The target was a Fis family transcriptional regulator from Alteromonadales, or possibly one domain of it. Its site combined helices, loops and a short stretch of strand, and the binder was an antibody Fv. All structures and outcomes here were computed by a model, so they are plausible but untested.

Target sequence: MRKTDKKLDNNIRKILNEVCETALSQVEGFIWLTHQVSYDNFPETLYIMCAFEFNNDLDEAKRLKKDKLISDLICKKLAHINIKIKADKQVGFDTQQNCDSQNNGNWLQRLKLKR

Starting antibody: VH: DVQLQESGPSLVKPSQTLSLTCSVTGDSMSDIAWSWIRKFPGNRLEYMGYVESDDNTDYNPSLKSRISITRDTSKNQYYLDLNSVTTEDTATYYCANKRLEYWGQGTLVTVSA VL: DIVLTQSPATLSVTPGNSVSLSCRASQSVVPQLHWYQQKSHESPRLLIKYARIRASGIPSRFSGSGSGTDFTLSINSVETEDFGMYFCQQGFDDNKTFGGGTKLEIK

This is the structural model for those sequences.
């Protein structure tokens, strides 16, 4: 990873941590988020995955438009550092319940399949 | 509320199979998988594996050649078999749900000649 | 396998003071890092799930932080009932592992 890519990655992590703290306080059932990126084709390869504990938590969050609250906040904060993403393609949602049932709890495996 | 209780012998001789039962009582929660964990003298915890309602299993690689975790859904019971035990298998054995949120009381199994 | 290294091995504290316990993973885990308390003659008790979320019934003096490889359990104003063993546990890959534990004891 180039020195400039590492600095950019650190800035992205700081921004996404702020989003994570907001989501933990405002969105019931949200548990964490993470990102994947290849700096060879940035920012199109940036993908943010937001995890909820149970399927019902995510269903309810979508009904209340809390998923859009999270994706809008991600886009807004990244734009402040001149990173523009397309939320409908670059922000995803998933659950621990589905990871448990479909991947035996293995997020390493599941994250490679979720894009 | 889910309650778990381990049962089985407290003393097993070396080279024998250690066999334990986990009895699960309480509501029919969304928990569909049950795990075994052991705690060695000296407070080291080791995850052993789980079995799911569809009989899928996942075992700790260090135990894979010796371990079997099975279930009997008609009795709401889950079983641990650990083959060819040695004194190094002396530990307190716990059953728990897959997410390790609910634990049994634990049962001490001593492996001694 | 993902190795979890807890430090310190033993932490002596006077009740009323605050402490932080460290758990370091050998490789990045998403916040699939959980904290357990085990007092003498008791079963492990889930304190913090997913690095930052208190389990049901856990007092607010317990909190968790961290991501990636470095995780911290904080206990604000330690009470006498808090003494015992603390373990971190990861569930990111197929082989769930526990840290070696930190013993919290009275100073």
């Amino acid at each position: 990873m180039r020195k400039t890519d590492k600095k950019l990655d650190n800035n992205i992590r700081k921004i996404l941590n702020e989003v994570c703290e907001t989501a933990l306080s405002q969105v019931e059932g949200f548990i964490w988020l993470t990102h994947q990126v290849s700096y060879d084709n940035f920012p199109e390869t940036l993908y943010i995955m937001c995890a909820f504990e149970f399927n019902n938590d995510l269903d309810e969050a979508k009904r209340l438009k809390k998923d859009k609250l999270i994706s809008d906040l991600i886009c807004k904060k990244l734009a402040h550092i001149n990173i523009k993403i397309k939320a409908d393609k670059q922000v995803g949602f998933d659950t621990q319940q589905n990871c448990d049932s479909q991947n035996n709890g293995n997020w390493l495996q599941r994250l490679k399949l979720k894009r | 509320d889910v309650q778990l209780q381990e049962s089985g012998p407290s003393l097993v001789k070396p080279s024998q199979t250690l066999s334990l039962t986990c009895s699960v009582t309480g509501d029919s929660m969304s928990d569909i998988a049950w795990s075994w964990i052991r705690k060695f003298p000296g407070n080291r915890l080791e995850y052993m594996g789980y079995v799911e309602s569809d009989d899928n299993t996942d075992y700790n690689p260090s135990l894979k050649s010796r371990i079997s975790i099975t279930r009997d859904t008609s009795k709401n019971q889950y079983y641990l078999d650990l083959n060819s035990v040695t004194t190094e298998d002396t530990a307190t054995y716990y059953c728990a749900n897959k997410r390790l949120e609910y634990w049994g009381q634990g049962t001490l199994v001593t492996v001694s000649a | 396998d993902i190795v979890l290294t807890q430090s310190p091995a033993t932490l002596s504290v006077t009740p009323g003071n605050s402490v932080s316990l460290s758990c370091r993973a050998s490789q990045s885990v998403v916040p699939q890092l959980h904290w357990y308390q085990q007092k003498s003659h008791e079963s492990p008790r889930l304190l913090i799930k997913y690095a930052r979320i208190r389990a049901s019934g856990i007092p607010s003096r317990f909190s968790g932080s961290g991501s990636g490889t470095d995780f911290t359990l904080s206990i604000n104003s330690v009470e006498t009932e808090d003494f015992g063993m603390y373990f971190c546990q990861q569930g990111f890959d197929d082989n769930k592992t526990f840290g070696g534990g930190t013993k919290l004891e009275i100073k």

Residues are numbered sequentially along each chain, rather than by an antibody convention.

## Candidate 1: light-chain 50 and 92

We began with isoleucine in place of light-chain Tyr50 and tyrosine in place of light-chain Phe92. Tyr50 had rested against target Ile31, Trp32, Glu53 and Gln96, while Phe92 had both packed and made backbone hydrogen bonds with target Trp107 and Leu108. The result was a large predicted loss, with no reliable pose. Removing one ring or adding a hydroxyl to the other could have been responsible.

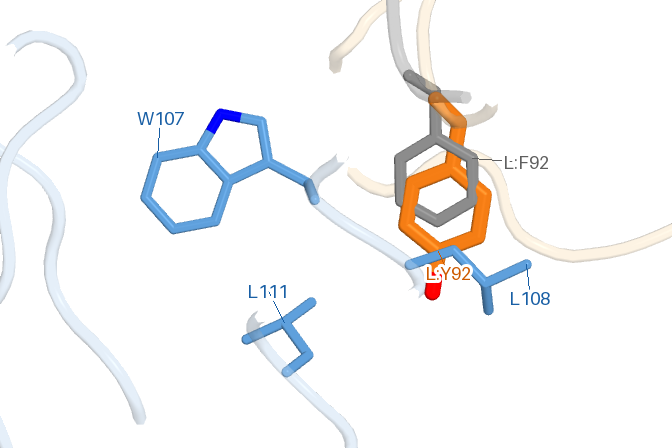
Tyrosine in place of light-chain Phe92 by target Trp107, Leu108 and Leu111, with the old side chain gray, the new orange and the target blue. The close-ups each come from a single predicted structure, whose polar contacts are dashed; some don't hold up in repeat predictions, and the text doesn't count them.

## Candidate 2: light-chain 32

Next came glutamate in place of light-chain Gln32, which had hydrogen-bonded to target Gln96 and leaned on Trp107. Predicted binding fell steeply, and the model could not place the antibody confidently. Glutamate kept the shape but swapped a hydrogen-bond donor for a negative charge, probably a poor match for these neutral neighbors.

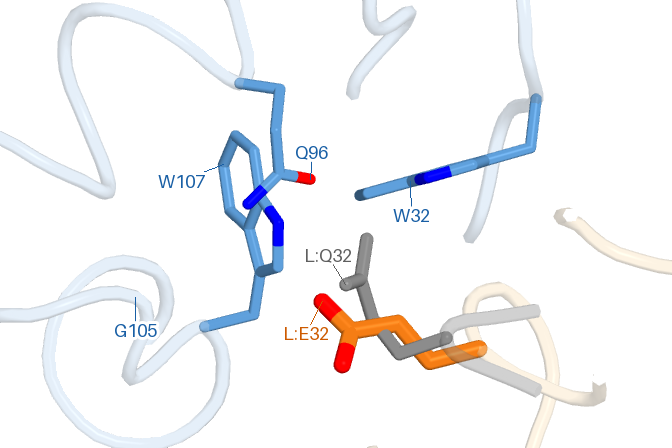
Glutamate in place of light-chain Gln32, with target Trp32, Gln96 and Trp107.

## Candidate 3: light-chain 32

Methionine in place of the same Gln32 brought a predicted loss. It packed against target Trp32 and Trp107, but the hydrogen bond to Gln96 was gone. Nonpolar contact apparently could not make up for the amide.

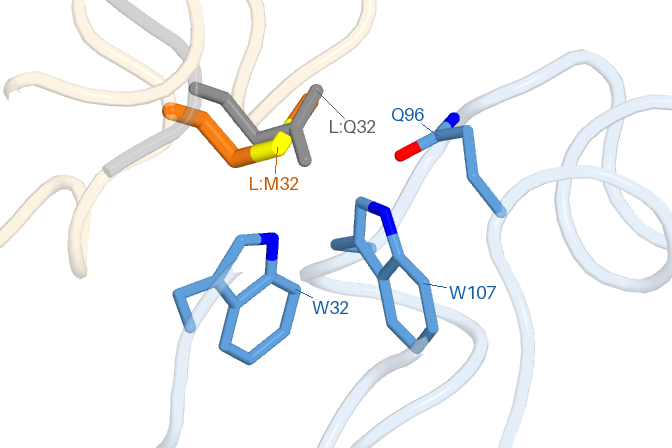
Methionine in place of light-chain Gln32, with target Trp32, Gln96 and Trp107.

## Candidate 4: light-chain 32

With tyrosine in place of light-chain Gln32, the predicted loss was large. The antibody adopted a different pose, in which the tyrosine met target Cys20 and hydrogen-bonded to the Leu33 backbone. The ring may have been too bulky for the original arrangement.

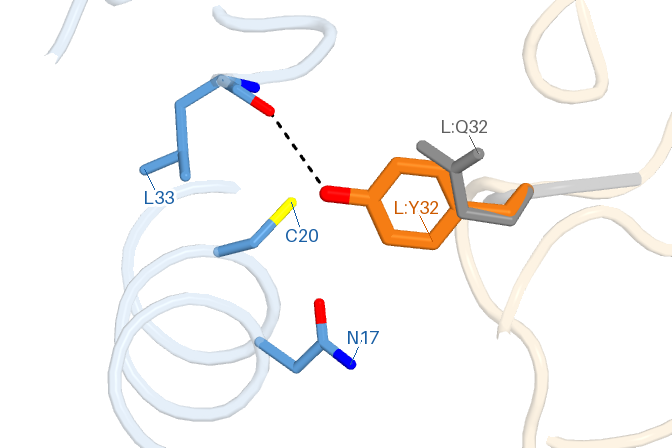
Tyrosine in place of light-chain Gln32 near target Cys20 and Leu33, with the old binder overlaid on the new pose.

## Candidate 5: heavy-chain 99 and light-chain 52

This candidate had tyrosine in place of heavy-chain Arg99 and alanine in place of light-chain Arg52. Arg99 had formed salt bridges with target Glu53 and Asp100 and touched Phe54. Arg52 had paired with target Glu21, hydrogen-bonded to Asn17 and lain against Leu24.

Together the mutations gave a predicted loss. The tyrosine hydrogen-bonded to Asp100, the alanine only grazed Leu24, and light-chain Gln32 lost its contacts. Giving up positive charges opposite acidic residues was a likely cause, though neither mutation was tested alone.

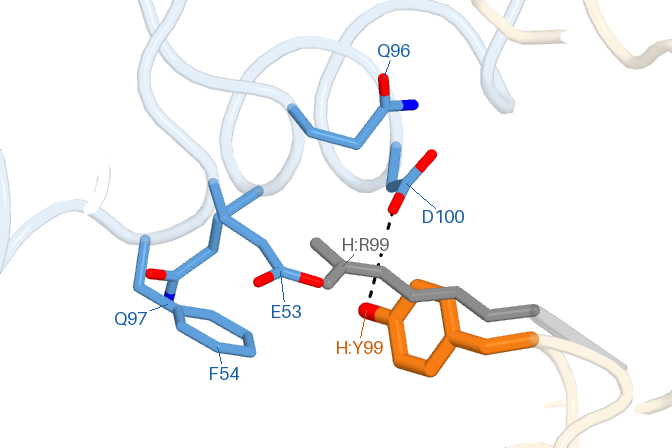
Tyrosine in place of heavy-chain Arg99, with target Glu53, Phe54 and Asp100.

## Candidate 6: light-chain 53

Light-chain Ile53 had nestled against target Leu24 and Ile31. Phenylalanine in place of Ile53 caused a severe predicted loss and left no trustworthy pose. Both side chains are hydrophobic, so size or shape was the likelier problem.

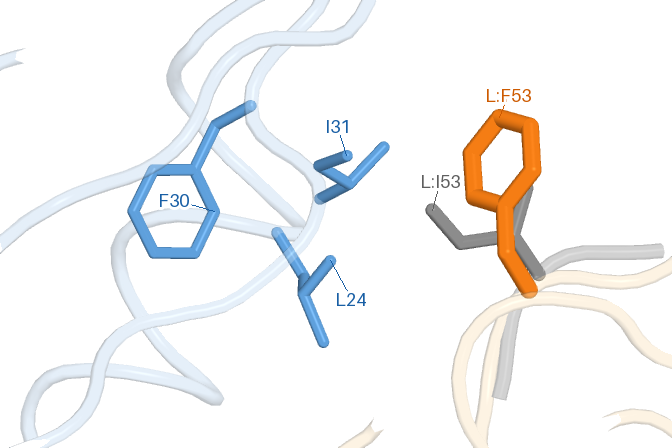
Phenylalanine in place of light-chain Ile53, with target Leu24, Phe30 and Ile31.

## Candidate 7: light-chain 52 and 94

Here we had glycine in place of light-chain Arg52, the partner of target Glu21, and asparagine in place of light-chain Asp94, which had touched and hydrogen-bonded to target Asn106. A predicted loss followed. Asparagine preserved the Asn106 contacts while glycine made no lasting contact, which suggested that the missing arginine mattered more. The starting design remained the current lead.

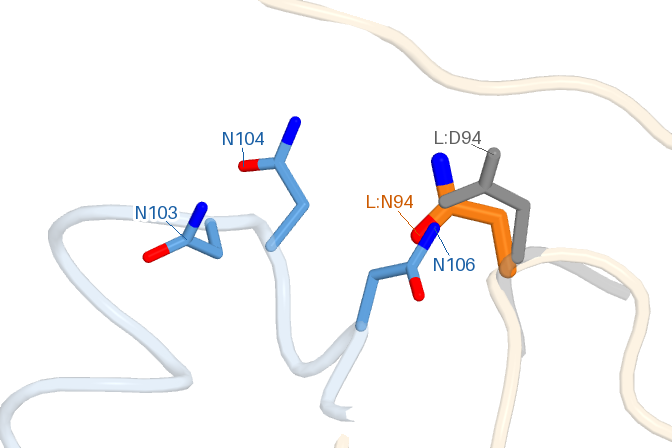
Asparagine in place of light-chain Asp94, with target Asn103, Asn104 and Asn106.

## Candidate 8: light-chain 91

Light-chain Gly91 had only brushed target Gly105. Serine in place of Gly91 produced a predicted gain and became the current lead. The serine itself hardly touched the target, but light-chain Gln32 now reached target Trp32 and light-chain Phe92 reached Leu111, while light-chain Val30 left Trp107. Serine may have steadied CDR-L3, since glycine allows a loop unusual freedom.

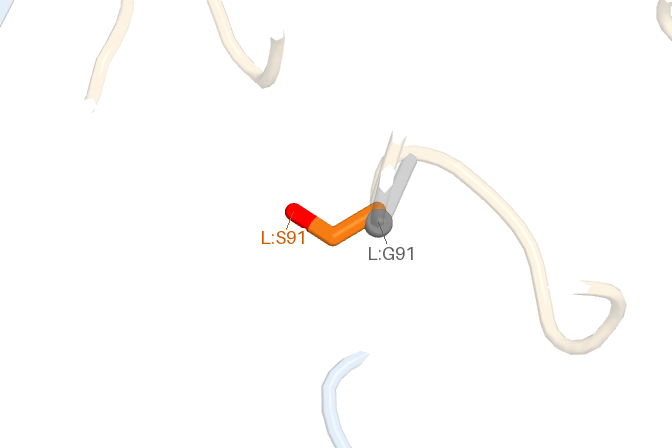
Serine in place of light-chain Gly91, with no target residue near enough to draw.

## Candidate 9: heavy-chain 50

We then saw tryptophan in place of heavy-chain Tyr50, which had rested on target Asn104. Predicted binding was essentially unchanged, and the current lead stood. The larger ring met the same residue, apparently finding little more to grip.

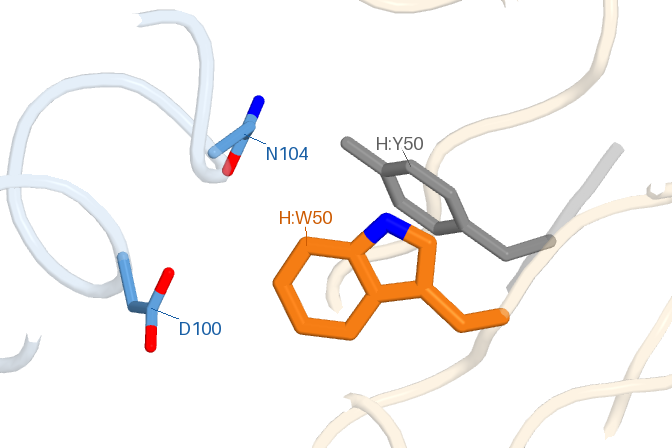
Tryptophan in place of heavy-chain Tyr50, with target Asp100 and Asn104.

## Candidate 10: light-chain 30 and 31

CDR-L1 received arginine in place of light-chain Val30 and tryptophan in place of light-chain Pro31. Both old residues had touched target Trp32, and the valine also Thr34. There was no clear predicted gain or loss, so neither mutation was kept.

The arginine hydrogen-bonded to target Thr34 and reached Leu111, while the tryptophan lay on Trp32 and bonded to the Leu33 backbone. Light-chain Gln32 lost touch with target Trp32, perhaps offsetting those additions.

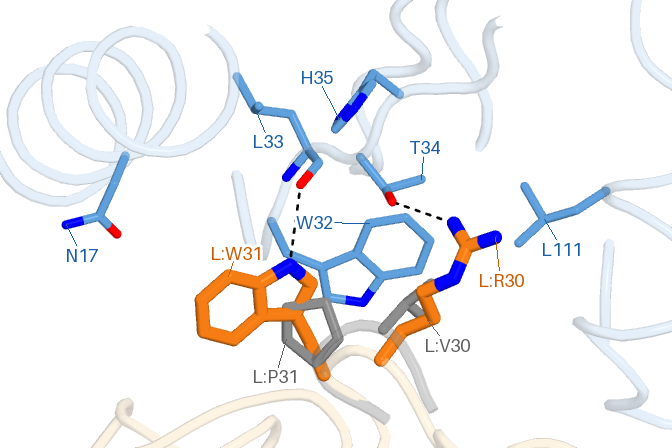
Arginine and tryptophan in place of light-chain Val30 and Pro31, with target Trp32, Leu33, Thr34 and Leu111.

## Candidate 11: light-chain 32 and 92

This candidate combined aspartate in place of light-chain Gln32 with leucine in place of light-chain Phe92. Between them, the old residues had engaged target Trp32, Gln96, Trp107, Leu108 and Leu111. The model predicted a large loss and found no convincing pose. An acid at 32 had been costly before, so the effect of leucine stayed unclear.

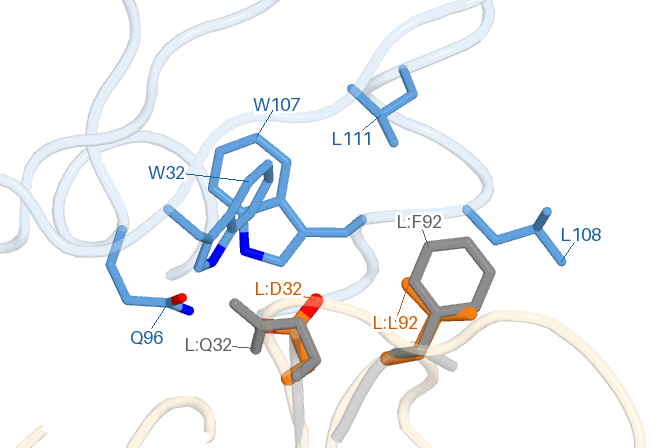
Aspartate and leucine in place of light-chain Gln32 and Phe92, overlaid on the earlier pose by target Gln96, Trp107 and Leu108.

## Candidate 12: light-chain 32

Methionine in place of light-chain Gln32 returned, now on the Ser91 background, where glutamine had touched target Trp32 and Trp107 and bonded to Gln96. This time the predicted loss was large. Methionine again kept the packing without the hydrogen bond, and light-chain Tyr50 lost contact with target Glu53 and Gln96. That wider disturbance may have explained the heavier cost.

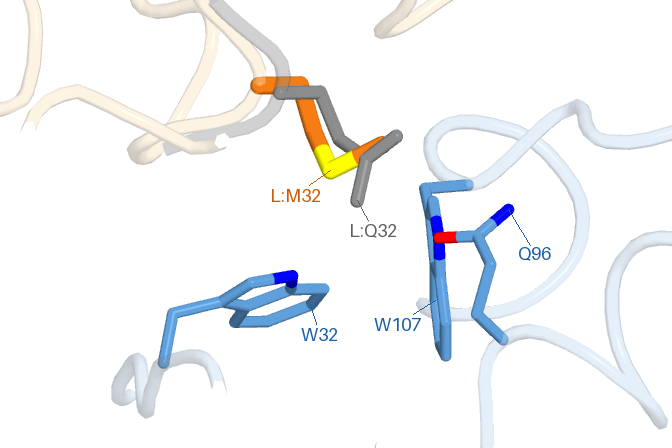
Methionine in place of light-chain Gln32, with target Trp32, Gln96 and Trp107.

## Candidate 13: heavy-chain 58 and light-chain 93

Next were valine in place of heavy-chain Asp58, which had no steady target contact, and threonine in place of light-chain Asp93, which had skimmed target Asn106. The pair delivered a predicted gain, and both joined the current lead.

Valine packed on target Asn104 and threonine on Leu108, although light-chain Asp94 lost its hydrogen bond to Asn106. Trading little-used charges for packing probably helped, but the credit could not be divided.

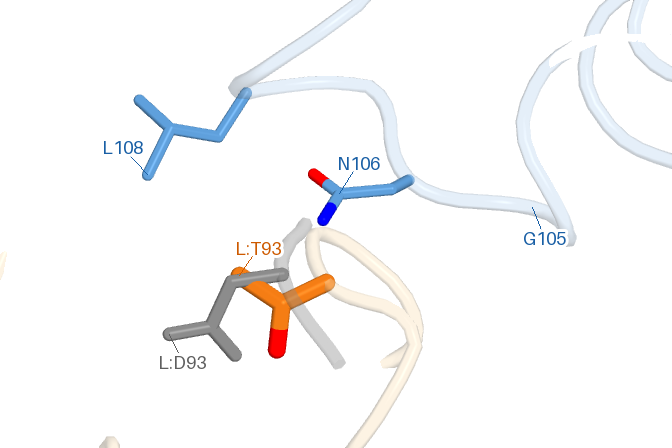
Threonine in place of light-chain Asp93, with target Gly105, Asn106 and Leu108.

## Candidate 14: light-chain 91 and 92

CDR-L3 then took valine in place of both light-chain Ser91 and Phe92. The serine had grazed target Gly105 and Trp107, and the phenylalanine had covered Trp107, Leu108 and Leu111. A large predicted loss resulted. Val92 touched only Leu108, and the backbone hydrogen bonds vanished. Losing the ring likely hurt, though adjacent branched residues might also have distorted the loop.

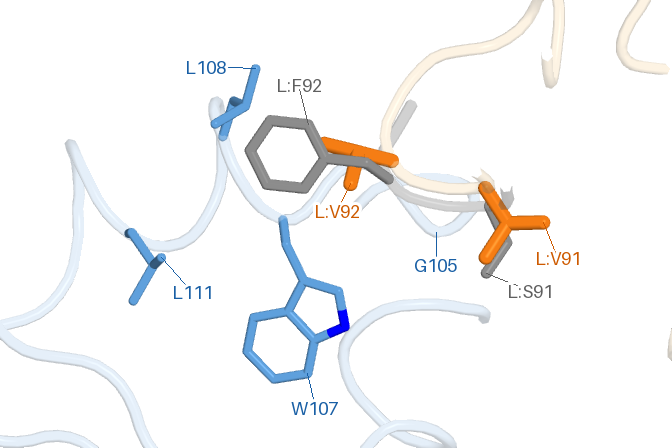
Valines in place of light-chain Ser91 and Phe92, with target Gly105, Trp107, Leu108 and Leu111.

## Candidate 15: light-chain 31 and 94

This candidate carried glycine in place of light-chain Pro31, which had rested on target Trp32, and serine in place of light-chain Asp94, which had touched target Asn104 and Asn106. It showed a predicted gain and took over as the current lead.

Serine hydrogen-bonded to the Asn104 backbone. Glycine made little contact, but neighboring light-chain Gln32 gained hydrogen bonds to target Trp32 and Trp107. A looser CDR-L1 may have let it settle, although either mutation could have driven the gain.

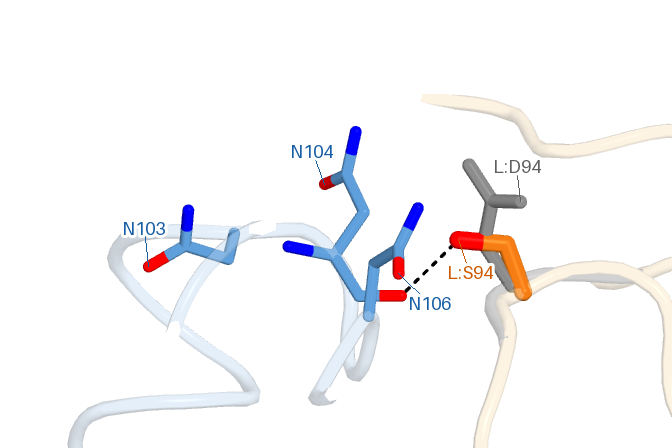
Serine in place of light-chain Asp94, with target Asn103, Asn104 and Asn106.

## Candidate 16: light-chain 49 and 91

Then came aspartate in place of both light-chain Lys49, a framework residue salt-bridged to target Glu53, and light-chain Ser91, which lay lightly against target Gly105 and Trp107. The outcome was a predicted loss. Asp49 now faced Glu53 with a like charge, so repulsion was a plausible cause, though Asp91 may have contributed.

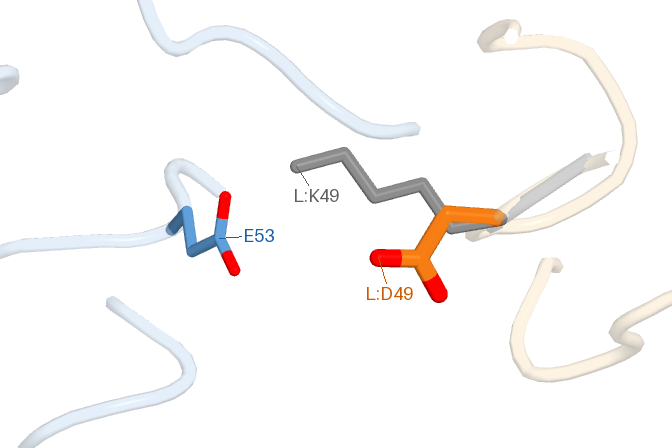
Aspartate in place of light-chain Lys49, with target Glu53.

## Candidate 17: light-chain 32 and 50

Here we had tryptophan in place of light-chain Gln32, which had bonded to target Trp32, Gln96 and Trp107, and threonine in place of light-chain Tyr50, which had spanned target Ile31, Trp32, Glu53 and Gln96. The predicted loss was large. Tryptophan packed widely but, of those hydrogen bonds, retained just the one to Gln96, and threonine scarcely reached the target. Both changes probably weakened the fit.

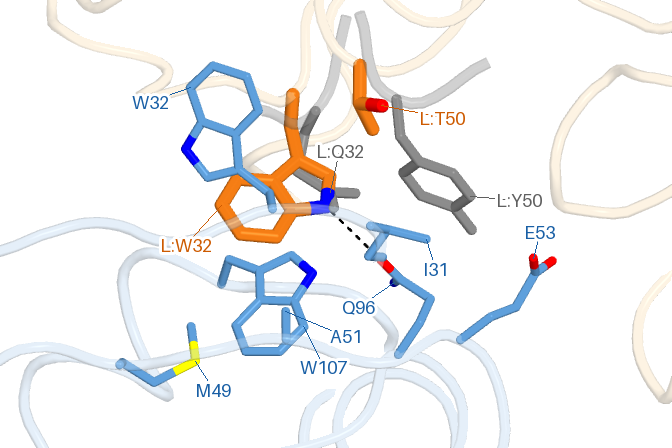
Tryptophan and threonine in place of light-chain Gln32 and Tyr50, with target Ile31, Trp32, Gln96 and Trp107.

## The resulting design

Candidate 15 was the best overall, with a confidently modelled interface and a large predicted gain over the start. It carried heavy-chain Val58 and light-chain Gly31, Ser91, Thr93 and Ser94.

Final antibody: VH: DVQLQESGPSLVKPSQTLSLTCSVTGDSMSDIAWSWIRKFPGNRLEYMGYVESDDNTVYNPSLKSRISITRDTSKNQYYLDLNSVTTEDTATYYCANKRLEYWGQGTLVTVSA VL: DIVLTQSPATLSVTPGNSVSLSCRASQSVVGQLHWYQQKSHESPRLLIKYARIRASGIPSRFSGSGSGTDFTLSINSVETEDFGMYFCQQSFTSNKTFGGGTKLEIK

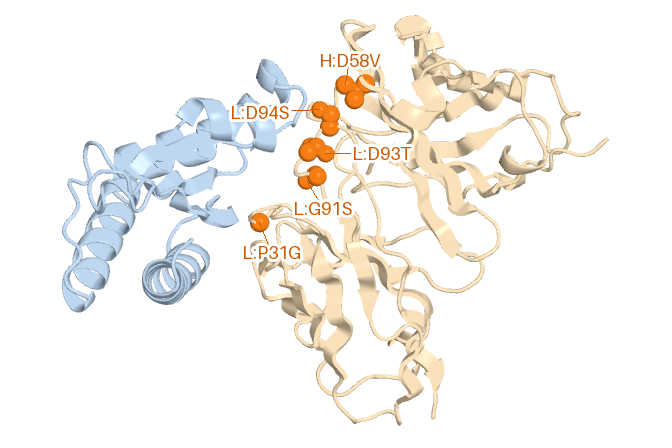
The final complex, with the target pale blue, the antibody pale orange and the mutated side chains as orange spheres.

The predictions favored a light-chain core of glutamine at 32, hydrogen-bonding among target Trp32, Gln96 and Trp107, and isoleucine at 53, against Leu24 and Ile31. They also favored keeping light-chain Tyr50 and Phe92, and positive charges at light-chain 49 and 52 and heavy-chain 99 opposite the target's acids, although these were changed only in pairs.

Predicted gains came from small, uncharged residues around that core, especially near the target's Asn104 to Leu108 stretch, while extra bulk at light-chain 30 and 31 or heavy-chain 50 brought no clear benefit. The changes to avoid were acidic, nonpolar or bulky replacements for light-chain Gln32, a ring at light-chain 53, and an acid facing target Glu53 from light-chain 49.